Engineer: The target is a DUF2384 domain-containing protein from Pseudoalteromonas.

Target sequence: MTRSNVNLESTESALVALKAFFSIMTQWRVSEEEQRILLGNPTNEVFETWKCGEATSLEKDVFMRISYVIGIYKNLMTLFPKQNQANEWLHKPNKAFDGSTALGLMLLGQTVHLREVRRYLDAQL

Starting minibinder: MSKRKMTEEEREELFEAMLEMAAAQAPTVGKKLGLTEEEAYLVLAATYEVEYEDIMEEQEEAQ

Backbone model:
């Protein structure tokens, strides 16, 4: 990497993380209310600011949540040959989640729930 | 599935391998998410760093 000062907590890193997150949300067809839950329930005003690319930094918990979401996306791309199969997986009932969907588990609202889905997919690789 | 606690050298090799994976994945992930390759590498490396830290925490808890 030619950049010697990459700072993952910098404004640049925050904006790129948010850009990736919202692109994934569009592909997965996750509603804005659900997106707020995944981000740790920011106020609507803060959420709208993040959507507009005006974040200056992200709290560690928010950054961790986005990182888990990107990891889930990455694993789904590996597991499914067709993009639509990858994008629909979160919405399908799954016995590993007691008949709930992965999105339902993720919407329980804690960072550990995102990590659990990421870890489930890691084990499938 | 998991081995016993990793040595420091093994941990370093794991993280280096993760960063190599981030670099290899960046072109495809960037295209799919509308990011440049450099942007995709940045977020993938961060994602692997989170995964690395989770693995390290699990090893500390297993003692």
């Amino acid at each position: 990497m030619t950049r010697s000062n990459v700072n993952l907590e910098s404004t640049e890193s925050a904006l790129v993380a948010l850009k990736a997150f919202f692109s994934i949300m569009t592909q997965w067809r996750v509603s804005e209310e659900e997106q707020r839950i995944l981000l740790g329930n920011p106020t609507n005003e803060v959420f709208e600011t993040w959507k507009c690319g005006e974040a200056t930094s992200l709290e560690k918990d928010v950054f961790m949540r986005i990182s888990y979401v990107i990891g889930i996306y990455k694993n789904l791309m590996t597991l499914f040959p067709k993009q639509n199969q990858a994008n629909e997986w979160l919405h399908k009932p799954n016995k590993a989640f007691d008949g709930s969907t992965a999105l339902g588990l993720m919407l329980l609202g804690q960072t550990v729930h995102l990590r659990e889905v990421r870890r489930y997919l890691d084990a499938q690789l | 599935m998991s081995k016993r606690k990793m040595t420091e050298e093994e941990r370093e090799e794991l993280f280096e391998a993760m960063l190599e994976m981030a670099a290899a994945q960046a072109p495809t992930v960037g295209k799919k998410l509308g990011l440049t390759e450099e942007e995709a590498y940045l977020v993938l490396a961060a994602t692997y760093e989170v995964e690395y830290e989770d693995i390290m925490e699990e090893q500390e808890e297993a003692q």

Analyst: Every outcome here rests on how an interface scores in a predicted structure, so both structures and outcomes are computed, not measured.

Engineer: The first trial puts Leu44His, Ala46Phe, Asp54Asn and Glu58Gly into the binder's second helix. Leu44 grazes the target's Ile70 and Lys74, and Ala46 meets its Phe63. Asp54 hydrogen-bonds to target Tyr68 and forms salt bridges with Arg115 and Arg118, while Glu58 pairs with Arg119. What happens?

Analyst: The set is expected to hurt badly. Phe46 reaches the target's Leu8, Ala17, Phe63 and Ile70, but His44 and Gly58 hold nothing steadily, and Asn54 only brushes Arg119. Removing the acids that face the arginines is a plausible cause, though no mutation is isolated.

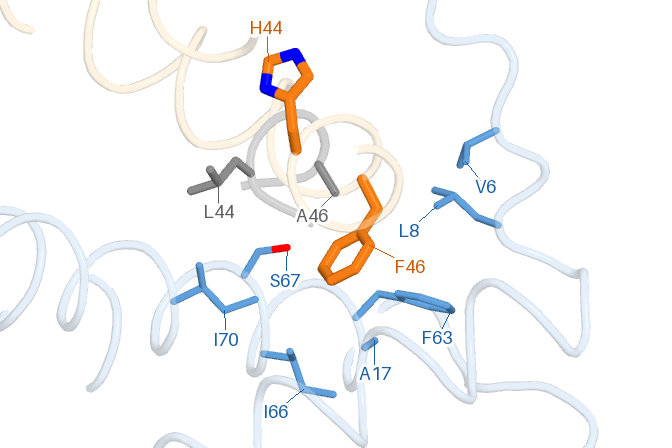
Ala46Phe and Leu44His near target Leu8, Ala17, Phe63 and Ile70, with old side chains gray, new ones orange and target residues blue. Only one of the repeated predictions is pictured each time, with dashes for its possible hydrogen bonds; the discussion ignores those that don't recur across predictions.

Engineer: What about Tyr48Phe, where the tyrosine lies against the target's Lys74?

Analyst: It is disfavored by the calculation. Phe48 hardly reaches Lys74, and the binder's Gly34 and Thr47 lose their hydrogen bonds to the target. The hydroxyl may help seat the ring beside the lysine.

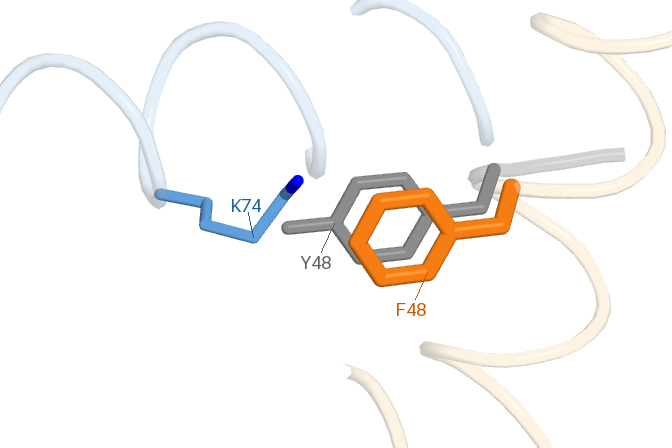
Tyr48Phe beside target Lys74.

Engineer: Next come Lys32Ala, Leu33Trp, Leu42Lys and Val43Ala. At the end of the first helix, Lys32 contacts the target's Gln27, Met77 and Gln83, and Leu33 nestles among Ser23, Ile24 and Tyr73. Leu42 covers target Ser13 and Val16, and Val43 touches Val16 and Ile70.

Analyst: The calculation strongly disfavors them. Trp33 touches more of the target and Lys42 pairs with its Glu12, but Leu33's backbone hydrogen bond to Ser23 is gone. Ala32 gives up Met77 and Gln83, and Ala43 gives up Ile70. The new contacts probably cannot replace that close nonpolar fit.

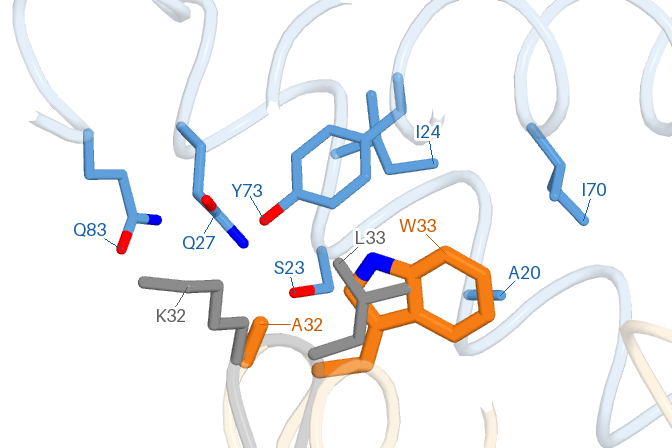
Leu33Trp and Lys32Ala near target Ser23, Ile24, Gln27 and Tyr73.

Engineer: And Glu39Asp? Early in the second helix, Glu39 rests on the target's Val16 and forms a salt bridge with its Lys19.

Analyst: The prediction is essentially unchanged, and the mutation is not kept. Asp39 still touches Val16, but loses the bridge and sits near the target's like-charged Glu12. That bridge seems to matter little.

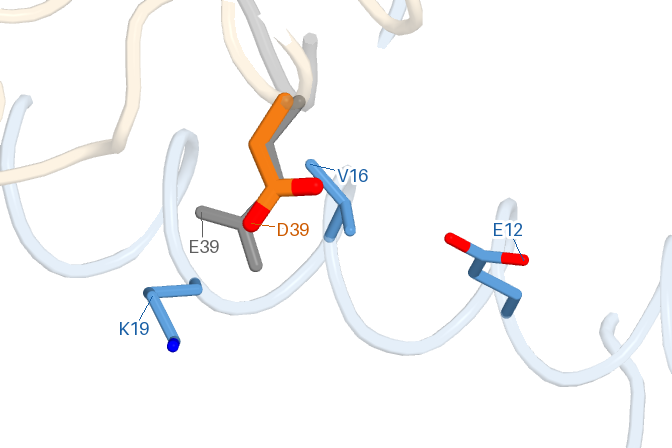
Glu39Asp with target Glu12, Val16 and Lys19.

Engineer: Now take Leu33Arg, Leu42Phe, Leu44Phe and Glu49Asp. Leu33 sits against the target's Ile24 and Tyr73, and Leu42 against Ser13 and Val16. Leu44 skims target Ile70 and Lys74, and Glu49 skims Leu8.

Analyst: These are expected to hurt severely. No reliable bound arrangement emerges, so there are no new contacts to read. A charge in Leu33's largely nonpolar niche is one suspect.

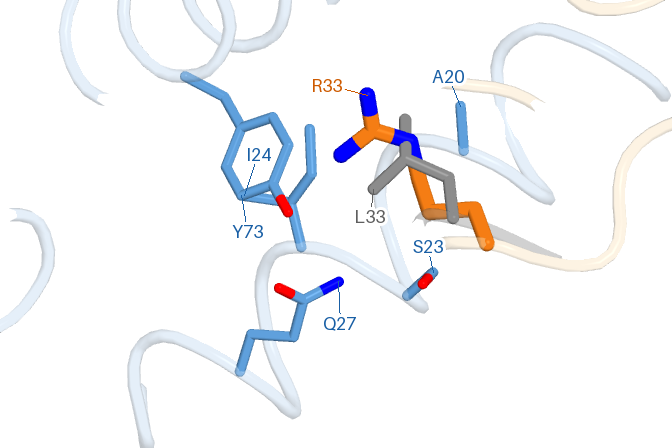
Leu33Arg near target Ser23, Ile24 and Tyr73.

Engineer: How does Thr47Ala fare? Midway along the second helix, Thr47 hydrogen-bonds to the backbone of the target's Ser67.

Analyst: It is expected to help, and this variant becomes the working design. The hydrogen bond goes, but Ala47 settles against target Ile70 and the binder's Val43 now reaches target Ala20. A smaller side chain probably lets the helices fit together better.

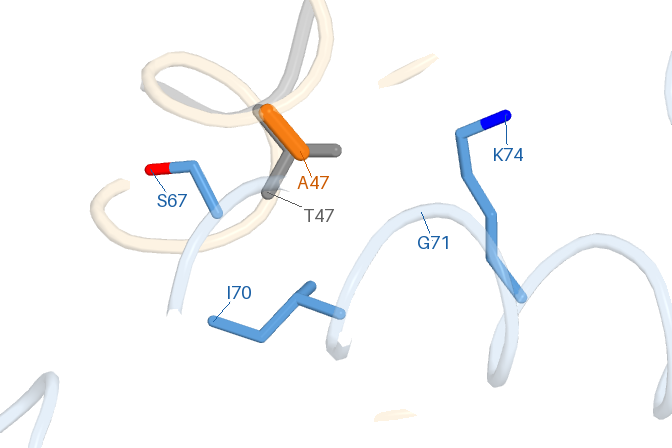
Thr47Ala with target Ser67, Ile70, Gly71 and Lys74.

Engineer: On that design, consider Leu33Phe, Leu42Met, Glu51Gln and Glu58Arg. The leucines occupy the target's Ile24 and Val16 patches. Glu51 touches target Arg118 close to the like-charged Asp122, and Glu58 pairs with Arg119.

Analyst: The calculation disfavors this combination. Gln51 hydrogen-bonds to Arg118 and Asp122, but Arg58 now faces Arg119 with the same charge. Phe33 lacks the backbone bond to Ser23, and Met42 keeps only Ser13. Repulsion and a disturbed fit could both contribute.

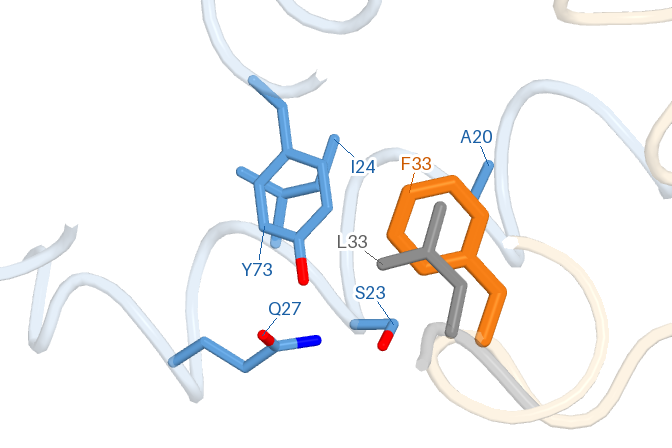
Leu33Phe near target Ala20, Ser23, Ile24 and Tyr73.

Engineer: What does Leu44Phe do alone? In the working design, Leu44 leans on the target's Lys74.

Analyst: It is expected to hurt. Phe44 adds contact with target Ile70, but the binder's Thr28 leaves target Met77 and its Val43 leaves Ala20. The bulkier ring may nudge the binder out of position.

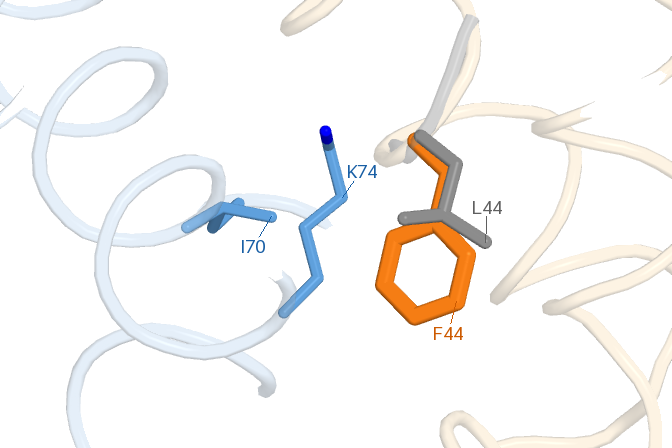
Leu44Phe with target Ile70 and Lys74.

Engineer: Next are Leu42Met, Glu51Lys, Glu58Asp and Glu61Lys. Leu42 covers the target's Ser13 and Val16, Glu51 lies by Arg118 and Asp122, and Glu58 bridges to Arg119. Glu61 has no lasting partner.

Analyst: This set is favored by the calculation, and all of it enters the working design. Lys51 forms a salt bridge with Asp122 while still touching Arg118. Met42 keeps the leucine's partners, Asp58 keeps the bridge, and Lys61 stays free. Turning repulsion into attraction at 51 is the likeliest explanation, but that mutation is not tested alone.

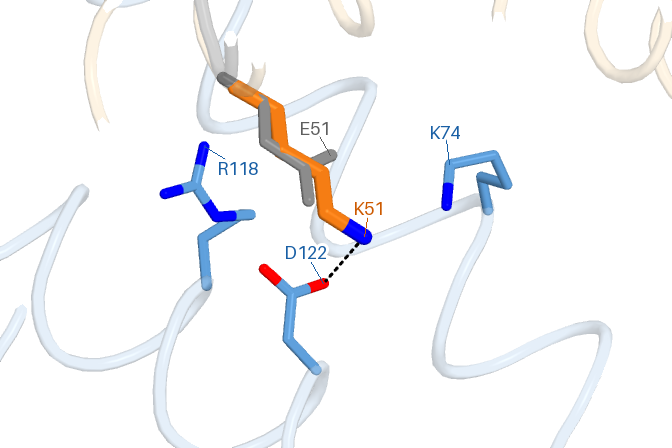
Glu51Lys with target Lys74, Arg118 and Asp122.

Engineer: Then comes Ala47Ser, where the alanine touches the target's Ile70.

Analyst: The calculation has no real preference, so alanine stays. Ser47 keeps Ile70 and hydrogen-bonds to the backbone of target Ser67 and Gly71. Serine appears small enough to fit, and its bonds may merely repay the cost of taking a hydroxyl out of water.

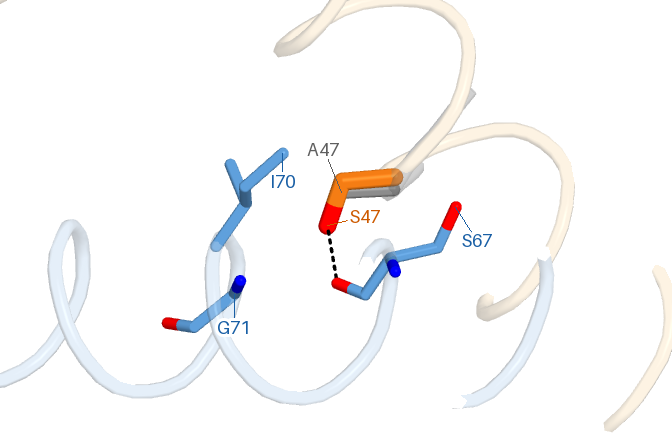
Ala47Ser with target Ser67, Ile70 and Gly71.

Engineer: And Ala47Ile, at that same spot against target Ile70?

Analyst: That one is disfavored. Ile47 touches the target's Ser67, Ile70 and Gly71, but contacts elsewhere slip: binder Thr28 with Met77, Val43 with Ala20, and Lys51's close fit against Asp122. Isoleucine and threonine both branch near the backbone, and both fare worse than alanine, which suggests limited room.

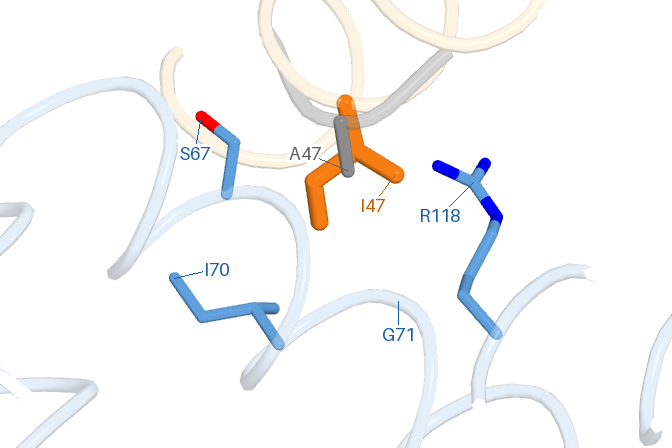
Ala47Ile with target Ser67, Ile70, Gly71 and Arg118.

Engineer: What about Leu35Phe, Glu39Asp, Met42Gln and Asp54Lys? Leu35, in the loop, touches the target's Lys19, as does Glu39. Met42 covers target Ser13 and Val16, and Asp54 engages Tyr68, Arg115 and Arg118.

Analyst: They are heavily disfavored, and the binder is no longer placed with any confidence. Glu39Asp was tolerated alone earlier, which points toward the others. A lysine at 54 would plausibly be repelled by the arginines.

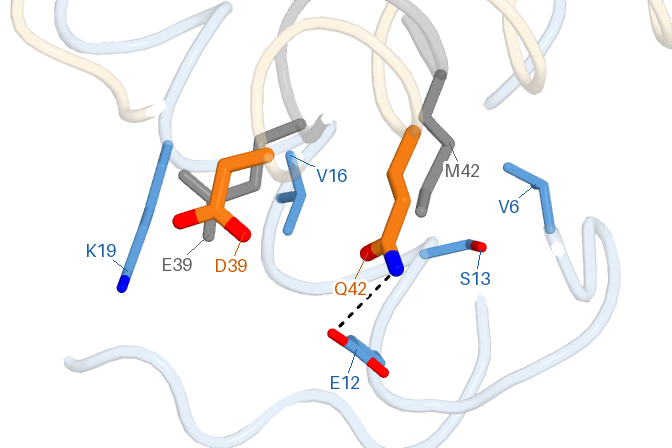
Met42Gln and Glu39Asp near target Glu12, Ser13, Val16 and Lys19.

Engineer: Now Gln25Thr, Leu33Ile, Gly34Leu and Asp58Phe. Gln25 touches the target's Lys74, and Leu33 its Ser23, Ile24 and Tyr73. Gly34, in the loop, grazes target Lys19, and Asp58 pairs with Arg119.

Analyst: The group is expected to hurt a great deal, and it yields no trustworthy complex. Glycine often allows turns that leucine cannot adopt easily, and Phe58 cannot form a salt bridge, but the cause is unresolved.

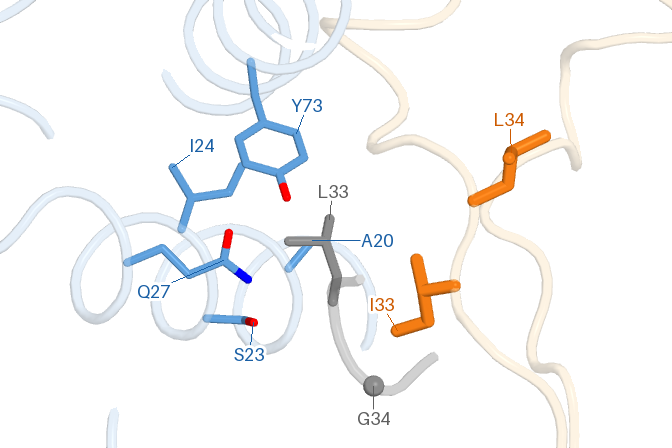
Gly34Leu and Leu33Ile, laid onto the earlier design's pose, near target Ser23, Ile24 and Tyr73.

Engineer: Does Tyr41Ile matter? In the working design, Tyr41 has no consistent contact with the target.

Analyst: It is expected neither to help nor to hurt, and is not adopted. Ile41 finds no partner either, so the position probably contributes little.

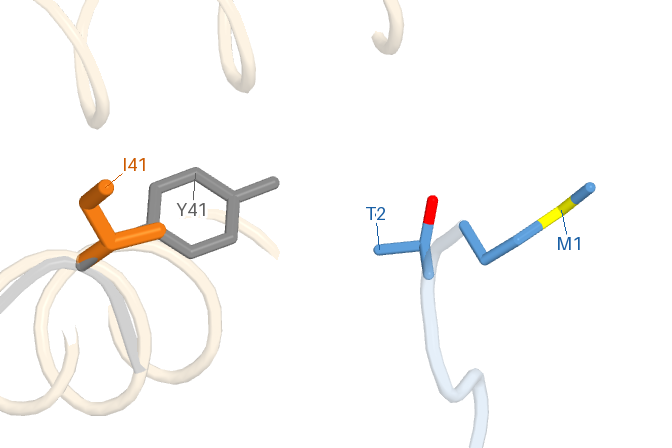
Tyr41Ile with target Met1 and Thr2.

Engineer: Take Phe15Tyr, Thr28Met, Tyr41Leu and Glu49Tyr. Of these, only Thr28 has a steady partner, the target's Met77.

Analyst: The result is about level, so the working design stands. Tyr15 hydrogen-bonds to the backbone of target Ser4, Tyr49 touches Val6, Met28 keeps Met77, and Leu41 stays free. Contacts with the target's N-terminal stretch seem to add little, perhaps because it is mobile.

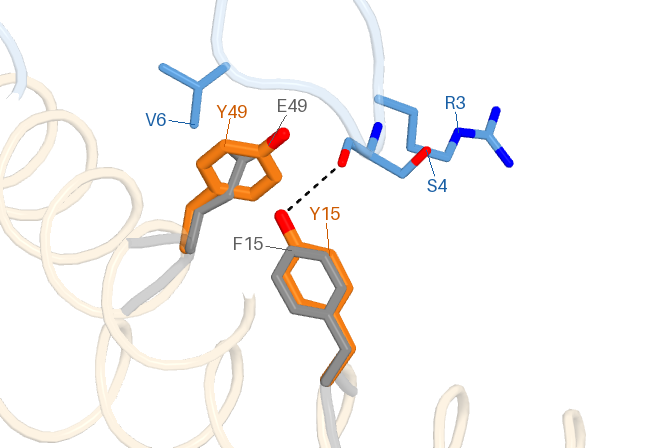
Phe15Tyr and Glu49Tyr near target Arg3, Ser4 and Val6.

Engineer: And Leu19Met, Lys31Glu, Met42Leu and Glu57Ala? Met42 lies over the target's Ser13 and Val16, while the rest make no regular contact.

Analyst: The calculation is indifferent, and none is carried forward. Leu42 touches Ser13, and the others remain unengaged. This hints that methionine at 42 was not the main source of the earlier gain.

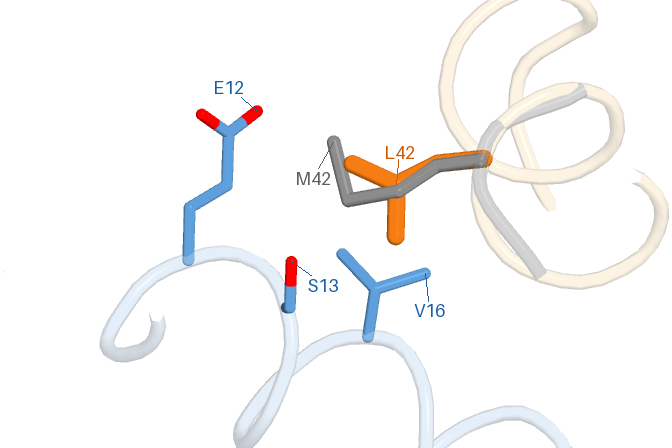
Met42Leu with target Glu12, Ser13 and Val16.

Engineer: Next come Gln25Glu, Lys32Tyr, Tyr41Phe and Val43Tyr. Gln25 meets the target's Lys74, Lys32 meets Gln27 and Met77, and Tyr41 is free. Val43 sits among target Val16, Ala20 and Ile70.

Analyst: Together they are expected to hurt considerably. Glu25 keeps Lys74, Tyr32 adds target Gln83, and Phe41 stays free. Tyr43 trades Ala20 for Ala17, and the binder's Thr28 loses Met77. Crowding in valine's space is plausible, though the contacts do not explain so large a drop.

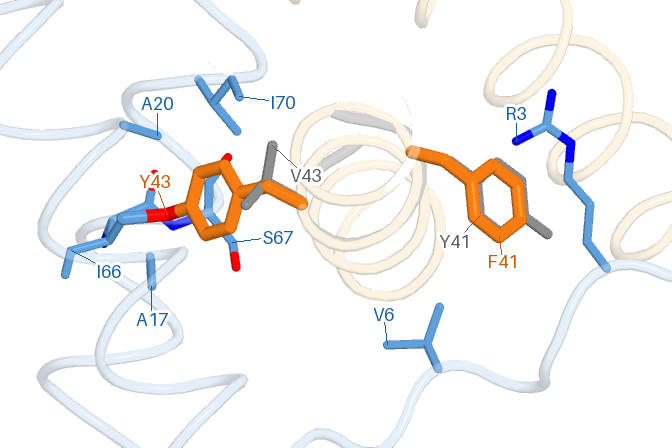
Val43Tyr and Tyr41Phe near target Val6, Ala17, Ala20 and Ile70.

Engineer: What of Phe15Gln, Leu33Tyr, Met42His and Ala46Ile? Phe15 has no steady target contact. Leu33 fills its niche by the target's Ile24 and Tyr73, Met42 covers Ser13 and Val16, and Ala46 just reaches Ser67.

Analyst: The calculation disfavors them sharply, and no dependable binding position is predicted. Extra bulk at 33 or 46 could obstruct the fit, but the effects cannot be separated.

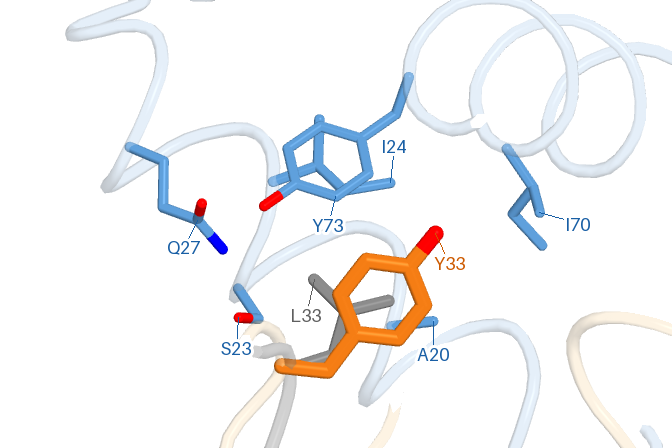
Leu33Tyr near target Ser23, Ile24, Ile70 and Tyr73.

Engineer: And Glu39Arg? The glutamate still touches the target's Val16 and pairs with its Lys19.

Analyst: It makes no appreciable difference, so Glu39 stays. Arg39 keeps Val16 and pairs with target Glu12 instead. With aspartate also tolerated, the position appears to accept either charge.

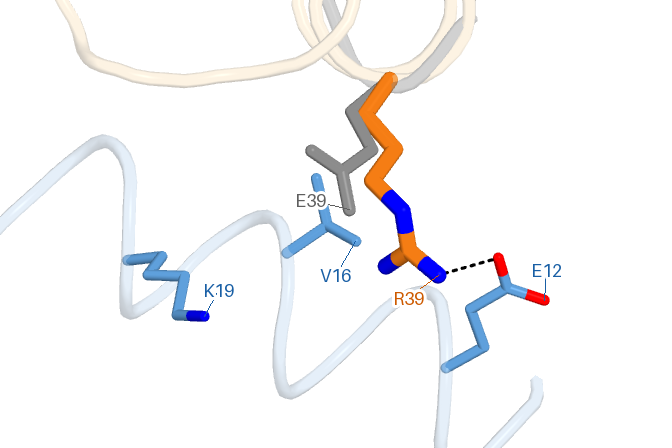
Glu39Arg with target Glu12, Val16 and Lys19.

Engineer: Which design comes out best overall?

Analyst: The one carrying Leu42Met, Thr47Ala, Glu51Lys, Glu58Asp and Glu61Lys. It is favored over the start, and its interface is predicted with confidence.

Final sequence: MSKRKMTEEEREELFEAMLEMAAAQAPTVGKKLGLTEEEAYMVLAAAYEVKYEDIMEDQEKAQ

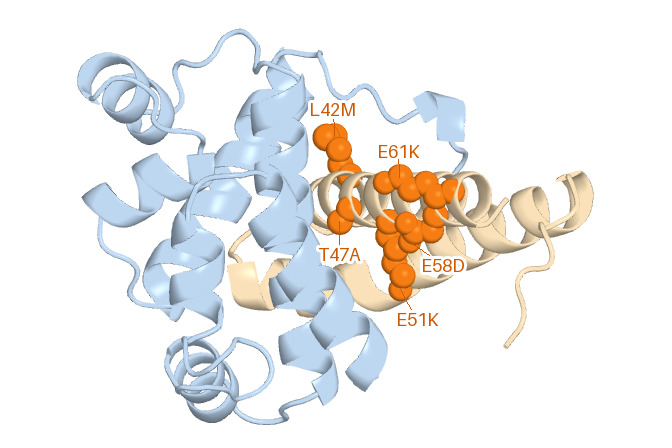
The whole final complex, with the target pale blue, the binder pale orange and side chains that differ from the start as orange spheres.

Engineer: So what does this target want from a binder?

Analyst: The predictions favor a close fit between helices. The clearest evidence is for a small residue, alanine or serine, at binder position 47 against target Ile70, and for Leu44 and Tyr48 beside target Lys74. They also favor keeping Leu33 by the target's Ile24 and Tyr73, Val43 by its Val16, Ala20 and Ile70, and leucine or methionine at 42, although those positions change only within groups.

At the charged end, they favor acids at binder positions 54 and 58 facing the target's arginines, and lysine at 51 facing its Asp122, again on evidence from combined mutations. Binder positions 39 and 41 are tolerant. The calculation argues against branched side chains at 47, phenylalanine at 44 or 48 and, less certainly, aromatic rings at 33 or 43 and positive charge at 54 or 58. Extra contacts bring no predicted benefit when they unsettle the existing fit.